Tuning an antibody against an alpha/beta hydrolase-like domain from Glycine subgenus Soja

The surface that this antibody covers centres on a helix near the C-terminal end of the target, a KANL3/Tex30 alpha/beta hydrolase-like domain-containing protein. The helix presents small alanines among larger greasy and polar side chains. All structures and effects on binding described here come from a prediction model, and none from laboratory measurement.

Target sequence: MVACMKDINVSAVVCLGYPLKGINGAVRDETLLQLTVPTKFVQGSKDALCPLEKLEATRKKMKVPNELHVIDGGDHSFKIGKKHLQANNSTQDEAEDVAVQAIAAFFFRSLEG

Starting antibody Fv: VH: QVQLVQSGAEVKKPGSSVKVSCKASGGTLRVYVISWVRQAPGQGLEWMGWIGQDFGGPNYAQKFQGRVIITADESSNTAYMELNSLKSEDTAVYYCAKLSLRLRLGGGGILPPGLDIWGQGTMVTVSS VL: DIVLTQTPLSLPVSLGDQASISCRSSQSLLDSNGDTSLHWYLQKPGQSPKLLIYKVSDRASGVPDRFSGSGSGTDFTLKISRVEAEDLGVYFCSQTDLLLRTTFGAGTKLELK

Computed backbone of the complex, before any changes:
């Protein structure tokens, strides 16, 4: 079902760029709804394979605690356009570092820290 | 790149309080862990506590429990350390520092490899 | 409560000497994940401390290969193969536990004879 789940531990799951949109536009959330551990999503706001409004709908159906980090202006590969970076006085490296720290915080909380 | 800039030196009387600020740039404070460390003149480093809004802090060293208040203000991207009931023994340079968290490959969570970015330090002098 | 004991507290050297600094922990620093979060900092006169070695033996960015760290369990060593003037200052070992609490050793002052 899902090919984008890259890092799993016994207490939590992180989904990086989950491809929620199927080939016919249908939502592909079956595996997500079966998850039994806390789940964090990291998604680009311009990721065409995962419209954020559809992801929000899926997150509300999930029976586990879950949270979302949005990479503002990021595509499916988390790349941000140069004009967007300049307009926000930011860099690709800074956006990636913030995302890594958000994941680290999630794991820390999930390990009962 | 993340940088930490602290407020200026302070001279205080015994029994008063001090509040030192630590402003972050090049990142979002909410996702970081900021530790506070002090160093009395000619002495070693003494950890006081940490704050990480997304990490569930603050957490305090037992020695400072009840006297220290560590806070963060997301809107100003600034962390604060307040030390109450000051004594001459509290004369020290106070540092804020970012804890460098890394992800463990293979799904093992986090690796806290140390304090990689330090503020410039704030001298607090407590004199009677 | 973990105590880190550094020896010596003062280490007089001549430039070009090999230097060795010991850090002993009151209890094993091997965590449940098989990692050891034992770190070394250098504080030069008038400066903030800087991370030198993390995880026992990994050099921080820009740290020359004349610095090496070793050890396991409770006994750790920092070695400088050929002391240079820029290496003078106070060296601290530290540990960070899984609750992100930090302990420092008392420091070792590396100074000229």
């Amino acid at each position: 079902m899902v090919a984008c789940m890259k890092d799993i531990n016994v207490s939590a799951v992180v989904c990086l760029g989950y491809p929620l949109k199927g080939i016919n536009g249908a939502v592909r959330d079956e595996t997500l709804l079966q998850l039994t551990v806390p789940t964090k999503f990291v998604q680009g706001s311009k990721d065409a394979l995962c419209p954020l409004e559809k992801l929000e709908a899926t997150r509300k159906k999930m029976k586990v605690p879950n949270e979302l980090h949005v990479i503002d202006g990021g595509d499916h590969s988390f790349k941000i356009g140069k004009k967007h970076l300049q307009a926000n006085n930011s860099t690709q490296d800074e956006a990636e570092d913030v995302a890594v720290q958000a994941i680290a915080a999630f794991f820390f909380r999930s390990l009962e820290g | 790149q993340v940088q930490l800039v602290q407020s200026g030196a302070e001279v205080k009387k015994p029994g008063s309080s001090v509040k030192v600020s630590c402003k972050a740039s090049g990142g979002t404070l909410r996702v970081y862990v900021i530790s506070w460390v002090r160093q009395a003149p000619g002495q070693g480093l003494e950890w006081m506590g940490w704050i990480g809004q997304d990490f569930g802090g603050p957490n305090y060293a037992q020695k400072f429990q009840g006297r220290v208040i560590i806070t963060a203000d997301e809107s100003s991207n600034t962390a604060y350390m307040e030390l109450n009931s000051l004594k001459s023994e509290d004369t020290a340079v106070y540092y804020c520092a970012k804890l460098s968290l890394r992800l463990r490959l293979g799904g093992g969570g986090i690796l806290p490899p140390g304090l990689d970015i330090w503020g410039q330090g704030t001298m607090v002098t407590v004199s009677s | 409560d973990i105590v880190l004991t550094q020896t010596p507290l003062s280490l007089p050297v001549s430039l070009g000497d090999q230097a060795s600094i010991s850090c002993r922990s009151s209890q094993s620093l091997l965590d449940s994940n098989g990692d050891t979060s034992l770190h070394w900092y250098l504080q030069k006169p008038g400066q903030s401390p800087k991370l030198l070695i993390y995880k026992v033996s990994d050099r921080a960015s820009g740290v020359p290969d004349r610095f090496s760290g070793s050890g396991s369990g409770t006994d750790f060593t920092l070695k400088i193969s050929r002391v240079e003037a820029e290496d003078l200052g106070v060296y601290f070992c530290s540990q960070t536990d899984l609750l992100l609490r930090t302990t420092f050793g008392a420091g070792t002052k590396l100074e000229l004879k």

Numbering is sequential along each chain. Antibody residues are marked HC (heavy chain) or LC (light chain), and unmarked residues belong to the target. Each candidate is compared with the template, the best design up to that point.

At the start, HC Phe55 lies across Ala104, Ala105 and Phe108, with HC Trp50 and LC Leu100 also against Phe108. HC Leu103 and HC Ile110 add nonpolar contacts along the helix. Backbone hydrogen bonds link HC Asp54 to Arg109 and HC Leu101 to Gln101.

The first candidate combines HC G26P, V31F and L103Y, and it comes out behind in the prediction. In the template, HC Val31 in CDR-H1 rests on Gln101, HC Leu103 in CDR-H3 covers Val100, Ile103 and Ala104, and HC Gly26 has no lasting contact. The mutant cannot be placed reliably. Two bulky rings may crowd the helix, though the stiff proline could also contribute.

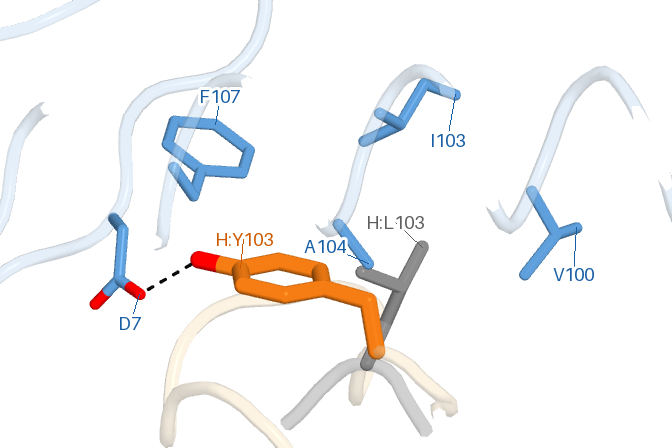
HC L103Y is shown near Val100, Ile103 and Ala104, with the old side chain gray, the new one orange and target residues blue. Throughout, dashed lines are the polar contacts of just the one model drawn; the text follows the consensus of the predictions, so the two can differ.

HC Y32D, HC F55L and LC L99I together are predicted to weaken binding greatly. HC Tyr32 grazes Asp97, so an aspartate there could bring like charges together. HC Phe55 in CDR-H2 gives up its ring, and LC Leu99, which touches Gly113, changes shape. With no dependable model of the complex, these effects cannot be separated.

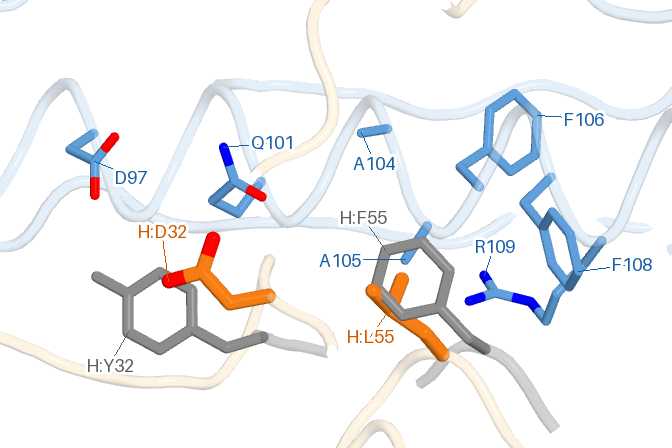
HC F55L and Y32D are overlaid on the template's pose near Asp97, Ala104, Ala105 and Phe108.

A candidate with HC Y32S, D54I and I110L falls behind in the prediction. The mutations affect the light touch on Asp97, the residue bonded to Arg109 and the packing on Ala104, respectively. The model leaves its position uncertain, so the new contacts are unknown.

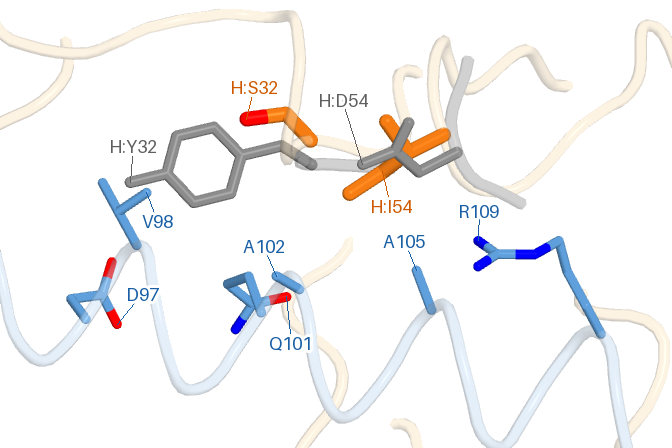
HC D54I and Y32S appear with Asp97, Gln101, Ala105 and Arg109.

Next come HC Y32N, HC L101F and LC N33H, which put the design far ahead in the prediction. HC Phe101 in CDR-H3 keeps the backbone hydrogen bond to Gln101 and now also packs against Gln101 and Ala104, plausibly because a small alanine leaves room for a ring. In CDR-L1, where LC Asn33 had no stable partner, histidine hydrogen-bonds to Asp7 and leans on Asp7 and Ile8 in a target loop. HC Asn32 only skims Asp97 and Gln101.

Around them, HC Lys98 forms a salt bridge with Asp97, HC Gly109 makes a backbone-to-backbone hydrogen bond with Lys6, and HC Leu103 trades Ala104 for Met5. The wider footprint probably explains the gain, but no single mutation can claim it. All three enter the template.

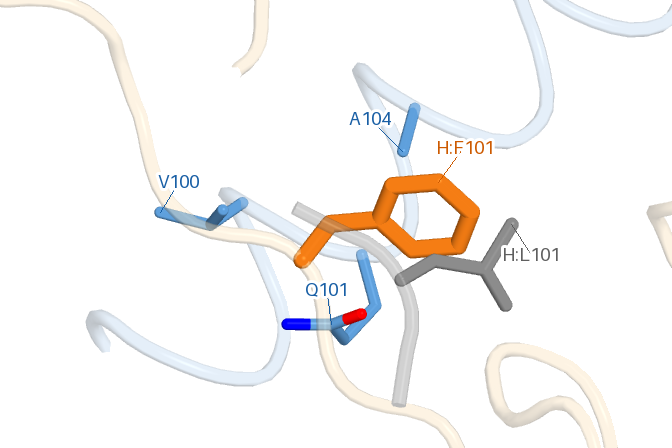
HC L101F is shown beside Val100, Gln101 and Ala104.

HC F55I, made alone, is predicted to weaken binding sharply. The phenylalanine spans Ala104, Ala105 and Phe108, whereas with isoleucine the model finds no convincing arrangement. Both residues are hydrophobic, so shape is the likely issue: a flat ring can cover two alanines and meet another ring in a way that a shorter, branched side chain cannot.

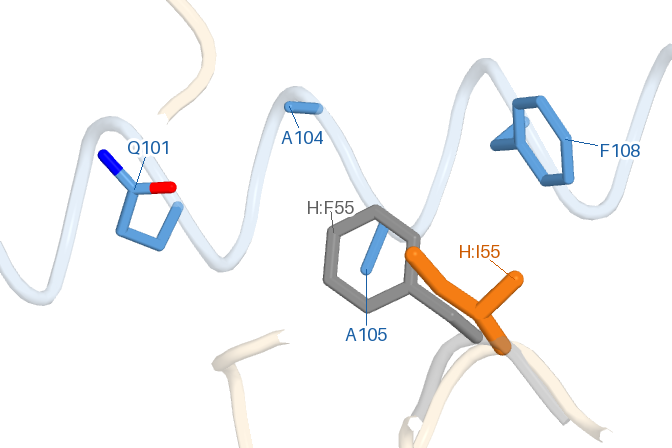
HC F55I is shown facing Ala104, Ala105 and Phe108.

With HC L99Q, HC I110N and LC S32I, the candidate lands far behind in the prediction. HC Leu99 only brushes Gln101, but HC Ile110 packs on Ala104 and LC Ser32 hydrogen-bonds to Asn9. The mutations put a polar group at a greasy contact and a greasy group at a polar one. Either could hurt, and the docking is too uncertain to tell.

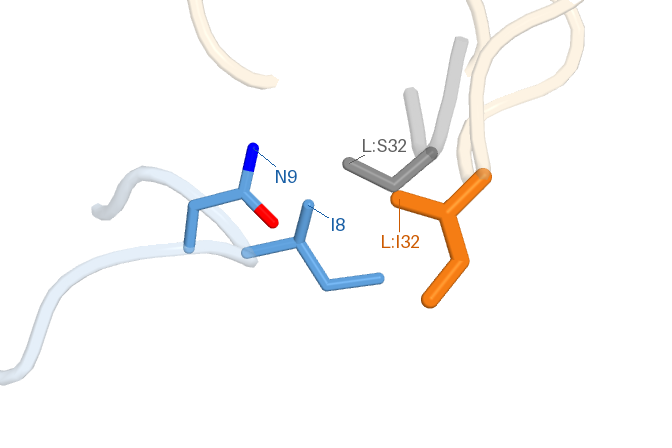
LC S32I is overlaid on the template's pose near Ile8 and Asn9.

The single mutation LC L98S is predicted to strengthen binding. This CDR-L3 leucine makes only glancing contact with Phe108 and Leu111, and serine keeps just the touch on Phe108. The contacts do not explain the gain, although a smaller residue might let the loop settle more easily. The template now includes LC Ser98.

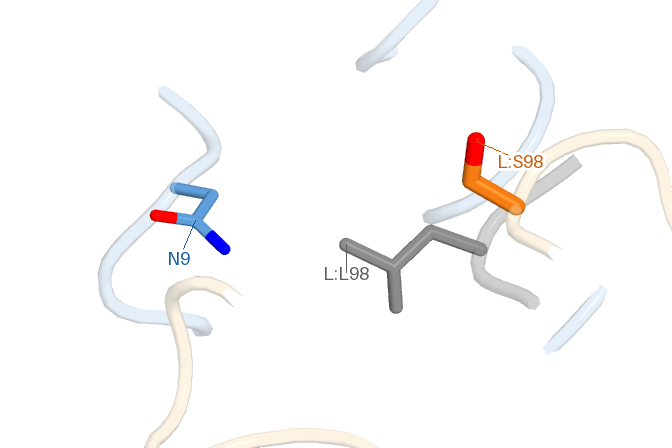
LC L98S is shown with Asn9.

Combining HC F55L, K98Q and G108L leaves the design well behind in the prediction, by a large margin. The ring over Ala104, Ala105 and Phe108 is gone, and neutral glutamine cannot reproduce the salt bridge to Asp97. Leucine also adds bulk where HC Gly108 runs close to Lys6, Asp7 and Ile8. The complex has no trustworthy geometry, and any of the three mutations could contribute.

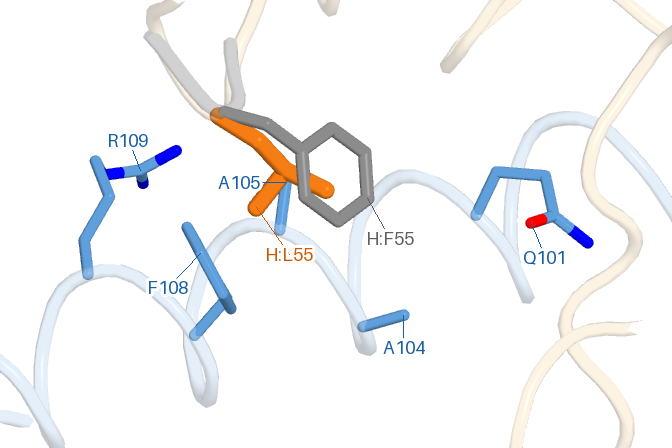
HC F55L is overlaid on the template's pose beside Ala104, Ala105 and Phe108.

HC G26W, HC G27R and LC L30V come out ahead in the prediction. HC Gly26 grazes Glu94, and tryptophan extends this to Val98. HC Arg27 lightly reaches Asn88 and Val98, where glycine had no regular contact, while LC position 30 stays off the target. Nearby, HC Val2 packs on Glu94 as HC Gln1 loses its backbone hydrogen bond there, and HC Val31 gains Ala102. A subtle reseating of CDR-H1 along the helix may be responsible. All three mutations are carried forward.

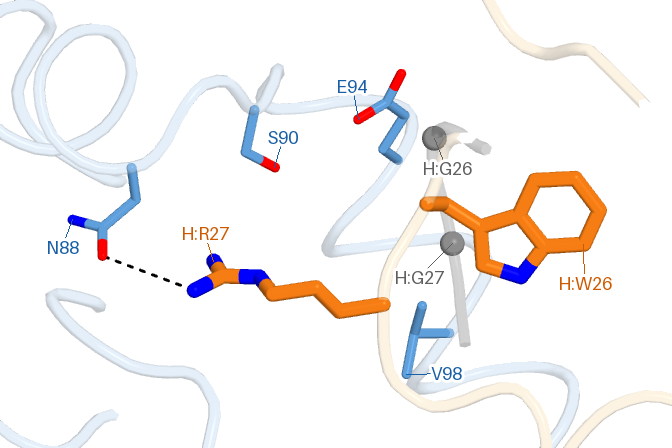
HC G26W and G27R are shown near Asn88, Glu94 and Val98.

LC S32M leaves predicted binding about level. Serine hydrogen-bonds to Asn9, while methionine makes a backbone hydrogen bond to the same residue and packs against it. One kind of contact seems to compensate for the other, so a hydroxyl is apparently not essential here. The template keeps its serine.

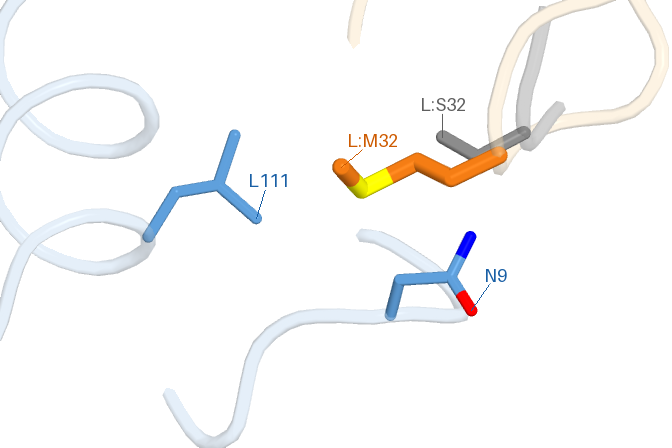
LC S32M appears with Asn9 and Leu111.

The set HC D54I, HC S100T and LC S32T is predicted to weaken binding. HC Ile54 retains the backbone hydrogen bond to Arg109 and adds packing on Ala102 and Ala105. HC Thr100 brushes Asp97 as well as Gln101, LC Thr32 still bonds to Asn9, and HC Phe101 picks up packing on Gln101. However, HC Val2 leaves Glu94, HC Val31 leaves Ala102, and HC Gly109 loses its bond to Lys6. Local gains appear to be outweighed by losses across the interface.

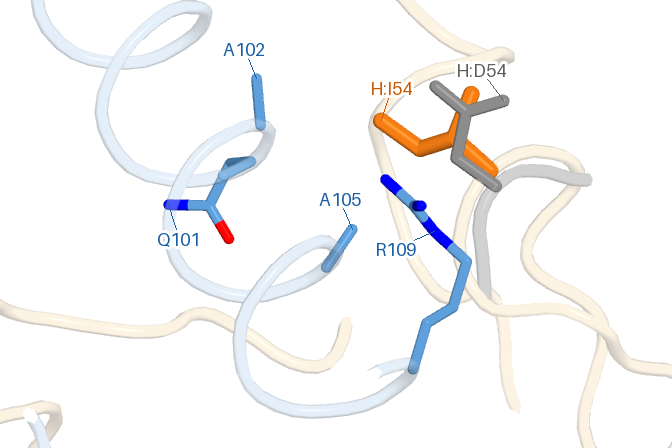
HC D54I is shown among Gln101, Ala102, Ala105 and Arg109.

With HC L105D, the prediction is essentially unchanged. Neither leucine nor aspartate at this CDR-H3 position holds a contact with the target, which probably explains why such a different side chain is tolerated. HC Gly107 gains a backbone-to-backbone hydrogen bond with Lys6, without a clear benefit. The mutation is not kept.

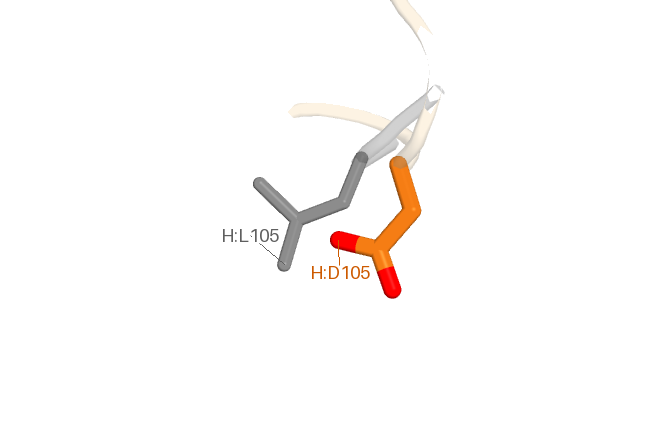
HC L105D is shown with no target residue close enough to draw.

A candidate carrying HC F55I, F101H and G109R comes out far behind in the prediction. It replaces both phenylalanines that rest on Ala104 and puts a long, charged side chain on the glycine bonded to Lys6. No reliable placement emerges. Since HC F55I was very costly alone, it may suffice to explain this result, which says little about the other two.

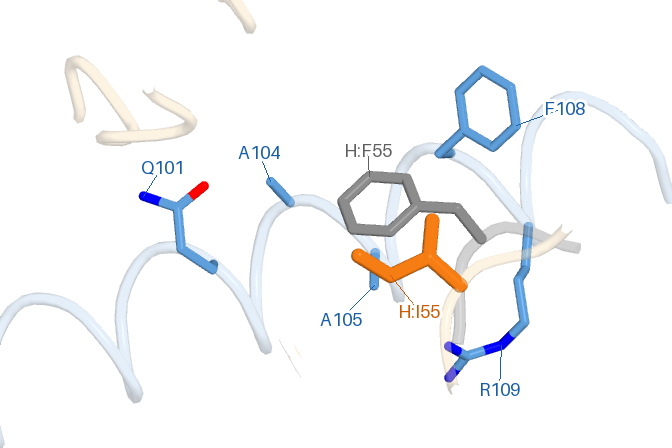
HC F55I is overlaid on the template's pose near Ala104, Ala105 and Phe108.

A steep weakening of binding is predicted for HC F55V, HC I110R and LC L100I. In the template, HC Phe55 and LC Leu100 both pack on Phe108, while HC Ile110 packs on Ala104 and has a backbone hydrogen bond to Asp7. The new contacts cannot be modelled with confidence. Valine is probably too short to replace the ring, and arginine would bring charge to a nonpolar patch.

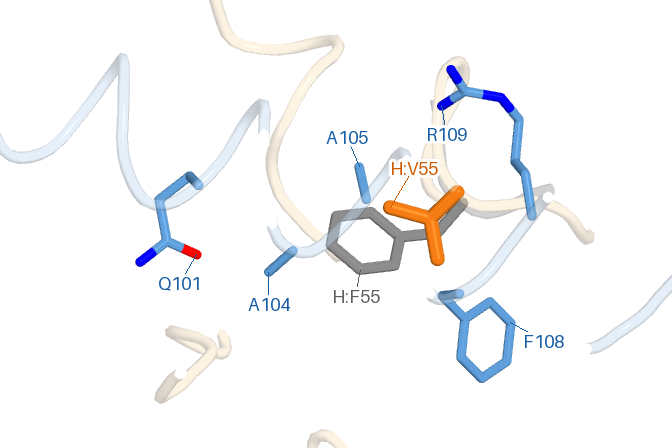
HC F55V is shown opposite Ala104, Ala105 and Phe108.

HC S100A on its own falls behind in the prediction. Both serine and alanine merely graze Gln101, yet the salt bridge from HC Lys98 to Asp97 disappears, along with the HC Gly109 bond to Lys6 and the HC Val2 contact with Glu94. The last two were also lost in the candidate with threonine here. Serine may help shape CDR-H3, with both its hydroxyl and its small size mattering.

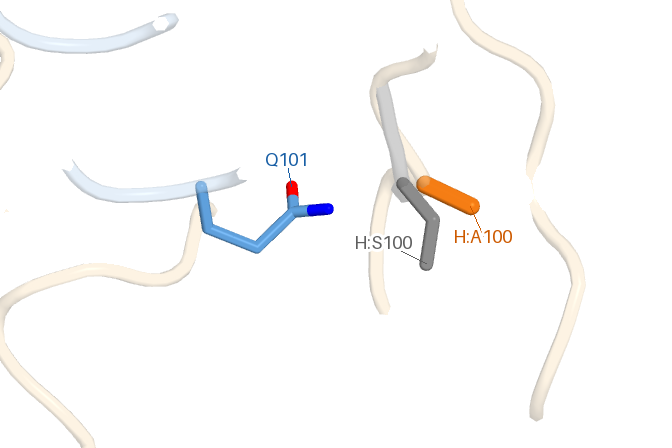
HC S100A is shown next to Gln101.

HC G107N, LC S32A and LC L100Y are together predicted to weaken binding. HC Asn107 skims Lys6 as glycine did, and LC Tyr100 still packs on Phe108. LC Ala32 loses the hydrogen bond to Asn9 and only brushes Ile8 and Asn9, lacking the packing that methionine offered. HC Asn32, Val33 and Phe101 gain contacts with Gln101, but HC Thr28 and Val31 come off Val98 and HC Val2 comes off Glu94. The antibody seems to shift at the expense of that end of the helix.

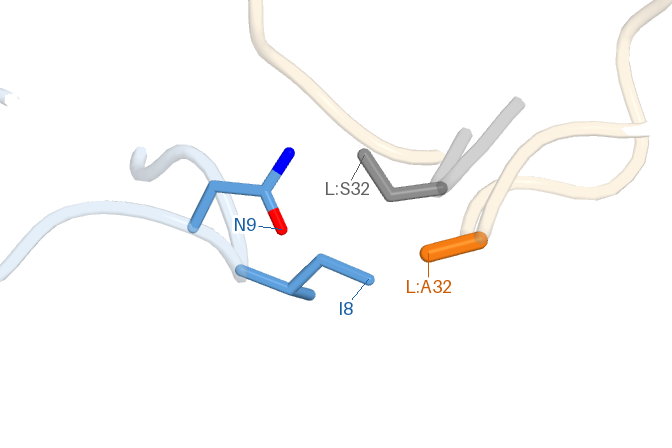
LC S32A is shown near Ile8 and Asn9, with the template laid onto the new pose.

The combination HC V31R, D54Y and G109N drops far behind in the prediction. HC Val31 sits against Val98, Gln101 and Ala102, whereas arginine only grazes these and His69. HC Tyr54 preserves the backbone hydrogen bond to Arg109, but HC Asn109 loses the one to Lys6, and HC Thr28 slips off Val98. The likely cost is a looser grip on both helix and loop.

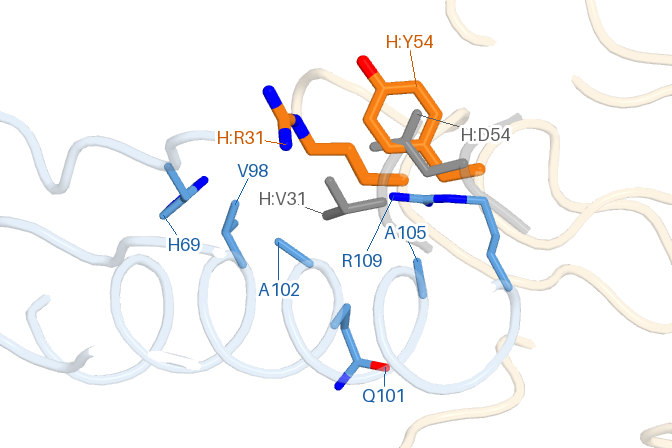
HC V31R and D54Y appear with His69, Val98, Gln101, Ala102 and Arg109.

The best design overall carries HC G26W, G27R, Y32N and L101F with LC L30V, N33H and L98S. It comes out far ahead of the starting antibody in the prediction, with a confidently modelled interface.

Final antibody Fv: VH: QVQLVQSGAEVKKPGSSVKVSCKASWRTLRVNVISWVRQAPGQGLEWMGWIGQDFGGPNYAQKFQGRVIITADESSNTAYMELNSLKSEDTAVYYCAKLSFRLRLGGGGILPPGLDIWGQGTMVTVSS VL: DIVLTQTPLSLPVSLGDQASISCRSSQSLVDSHGDTSLHWYLQKPGQSPKLLIYKVSDRASGVPDRFSGSGSGTDFTLKISRVEAEDLGVYFCSQTDSLLRTTFGAGTKLELK

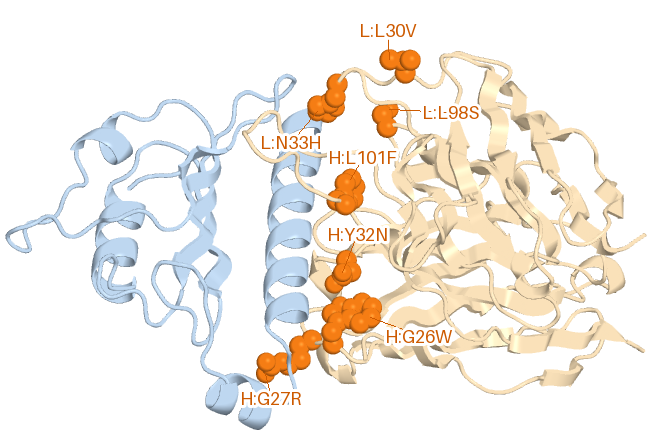
The final complex is shown with the target pale blue, the antibody pale orange and the side chains that differ from the start as orange spheres.

The predictions favor an antibody that covers the helix with well-fitted nonpolar side chains and also holds the loop from Lys6 to Asn9. The clearest preference is for phenylalanine at HC 55, over Ala104, Ala105 and Phe108, since every candidate with leucine, isoleucine or valine there falls far behind. The favored design surrounds it with HC Phe101 and Ile110 on Ala104, HC Leu103 on Met5, Val100 and Ile103, LC Leu100 on Phe108, and a compact HC Val31 on Val98, Gln101 and Ala102.

Its polar contacts come from a positive charge at HC 98 facing Asp97, histidine at LC 33 against Asp7, and a residue at LC 32 able to hydrogen-bond to Asn9. Glycines at HC 108 and 109 bring the backbone up to Lys6, and serine is preferred at HC 100 and LC 98. The predictions argue against losing the HC 55 ring or the HC 100 serine. More tentatively, because these mutations came in groups, they discourage bulk at HC 31, 108 and 109 and polar or charged side chains at HC 110.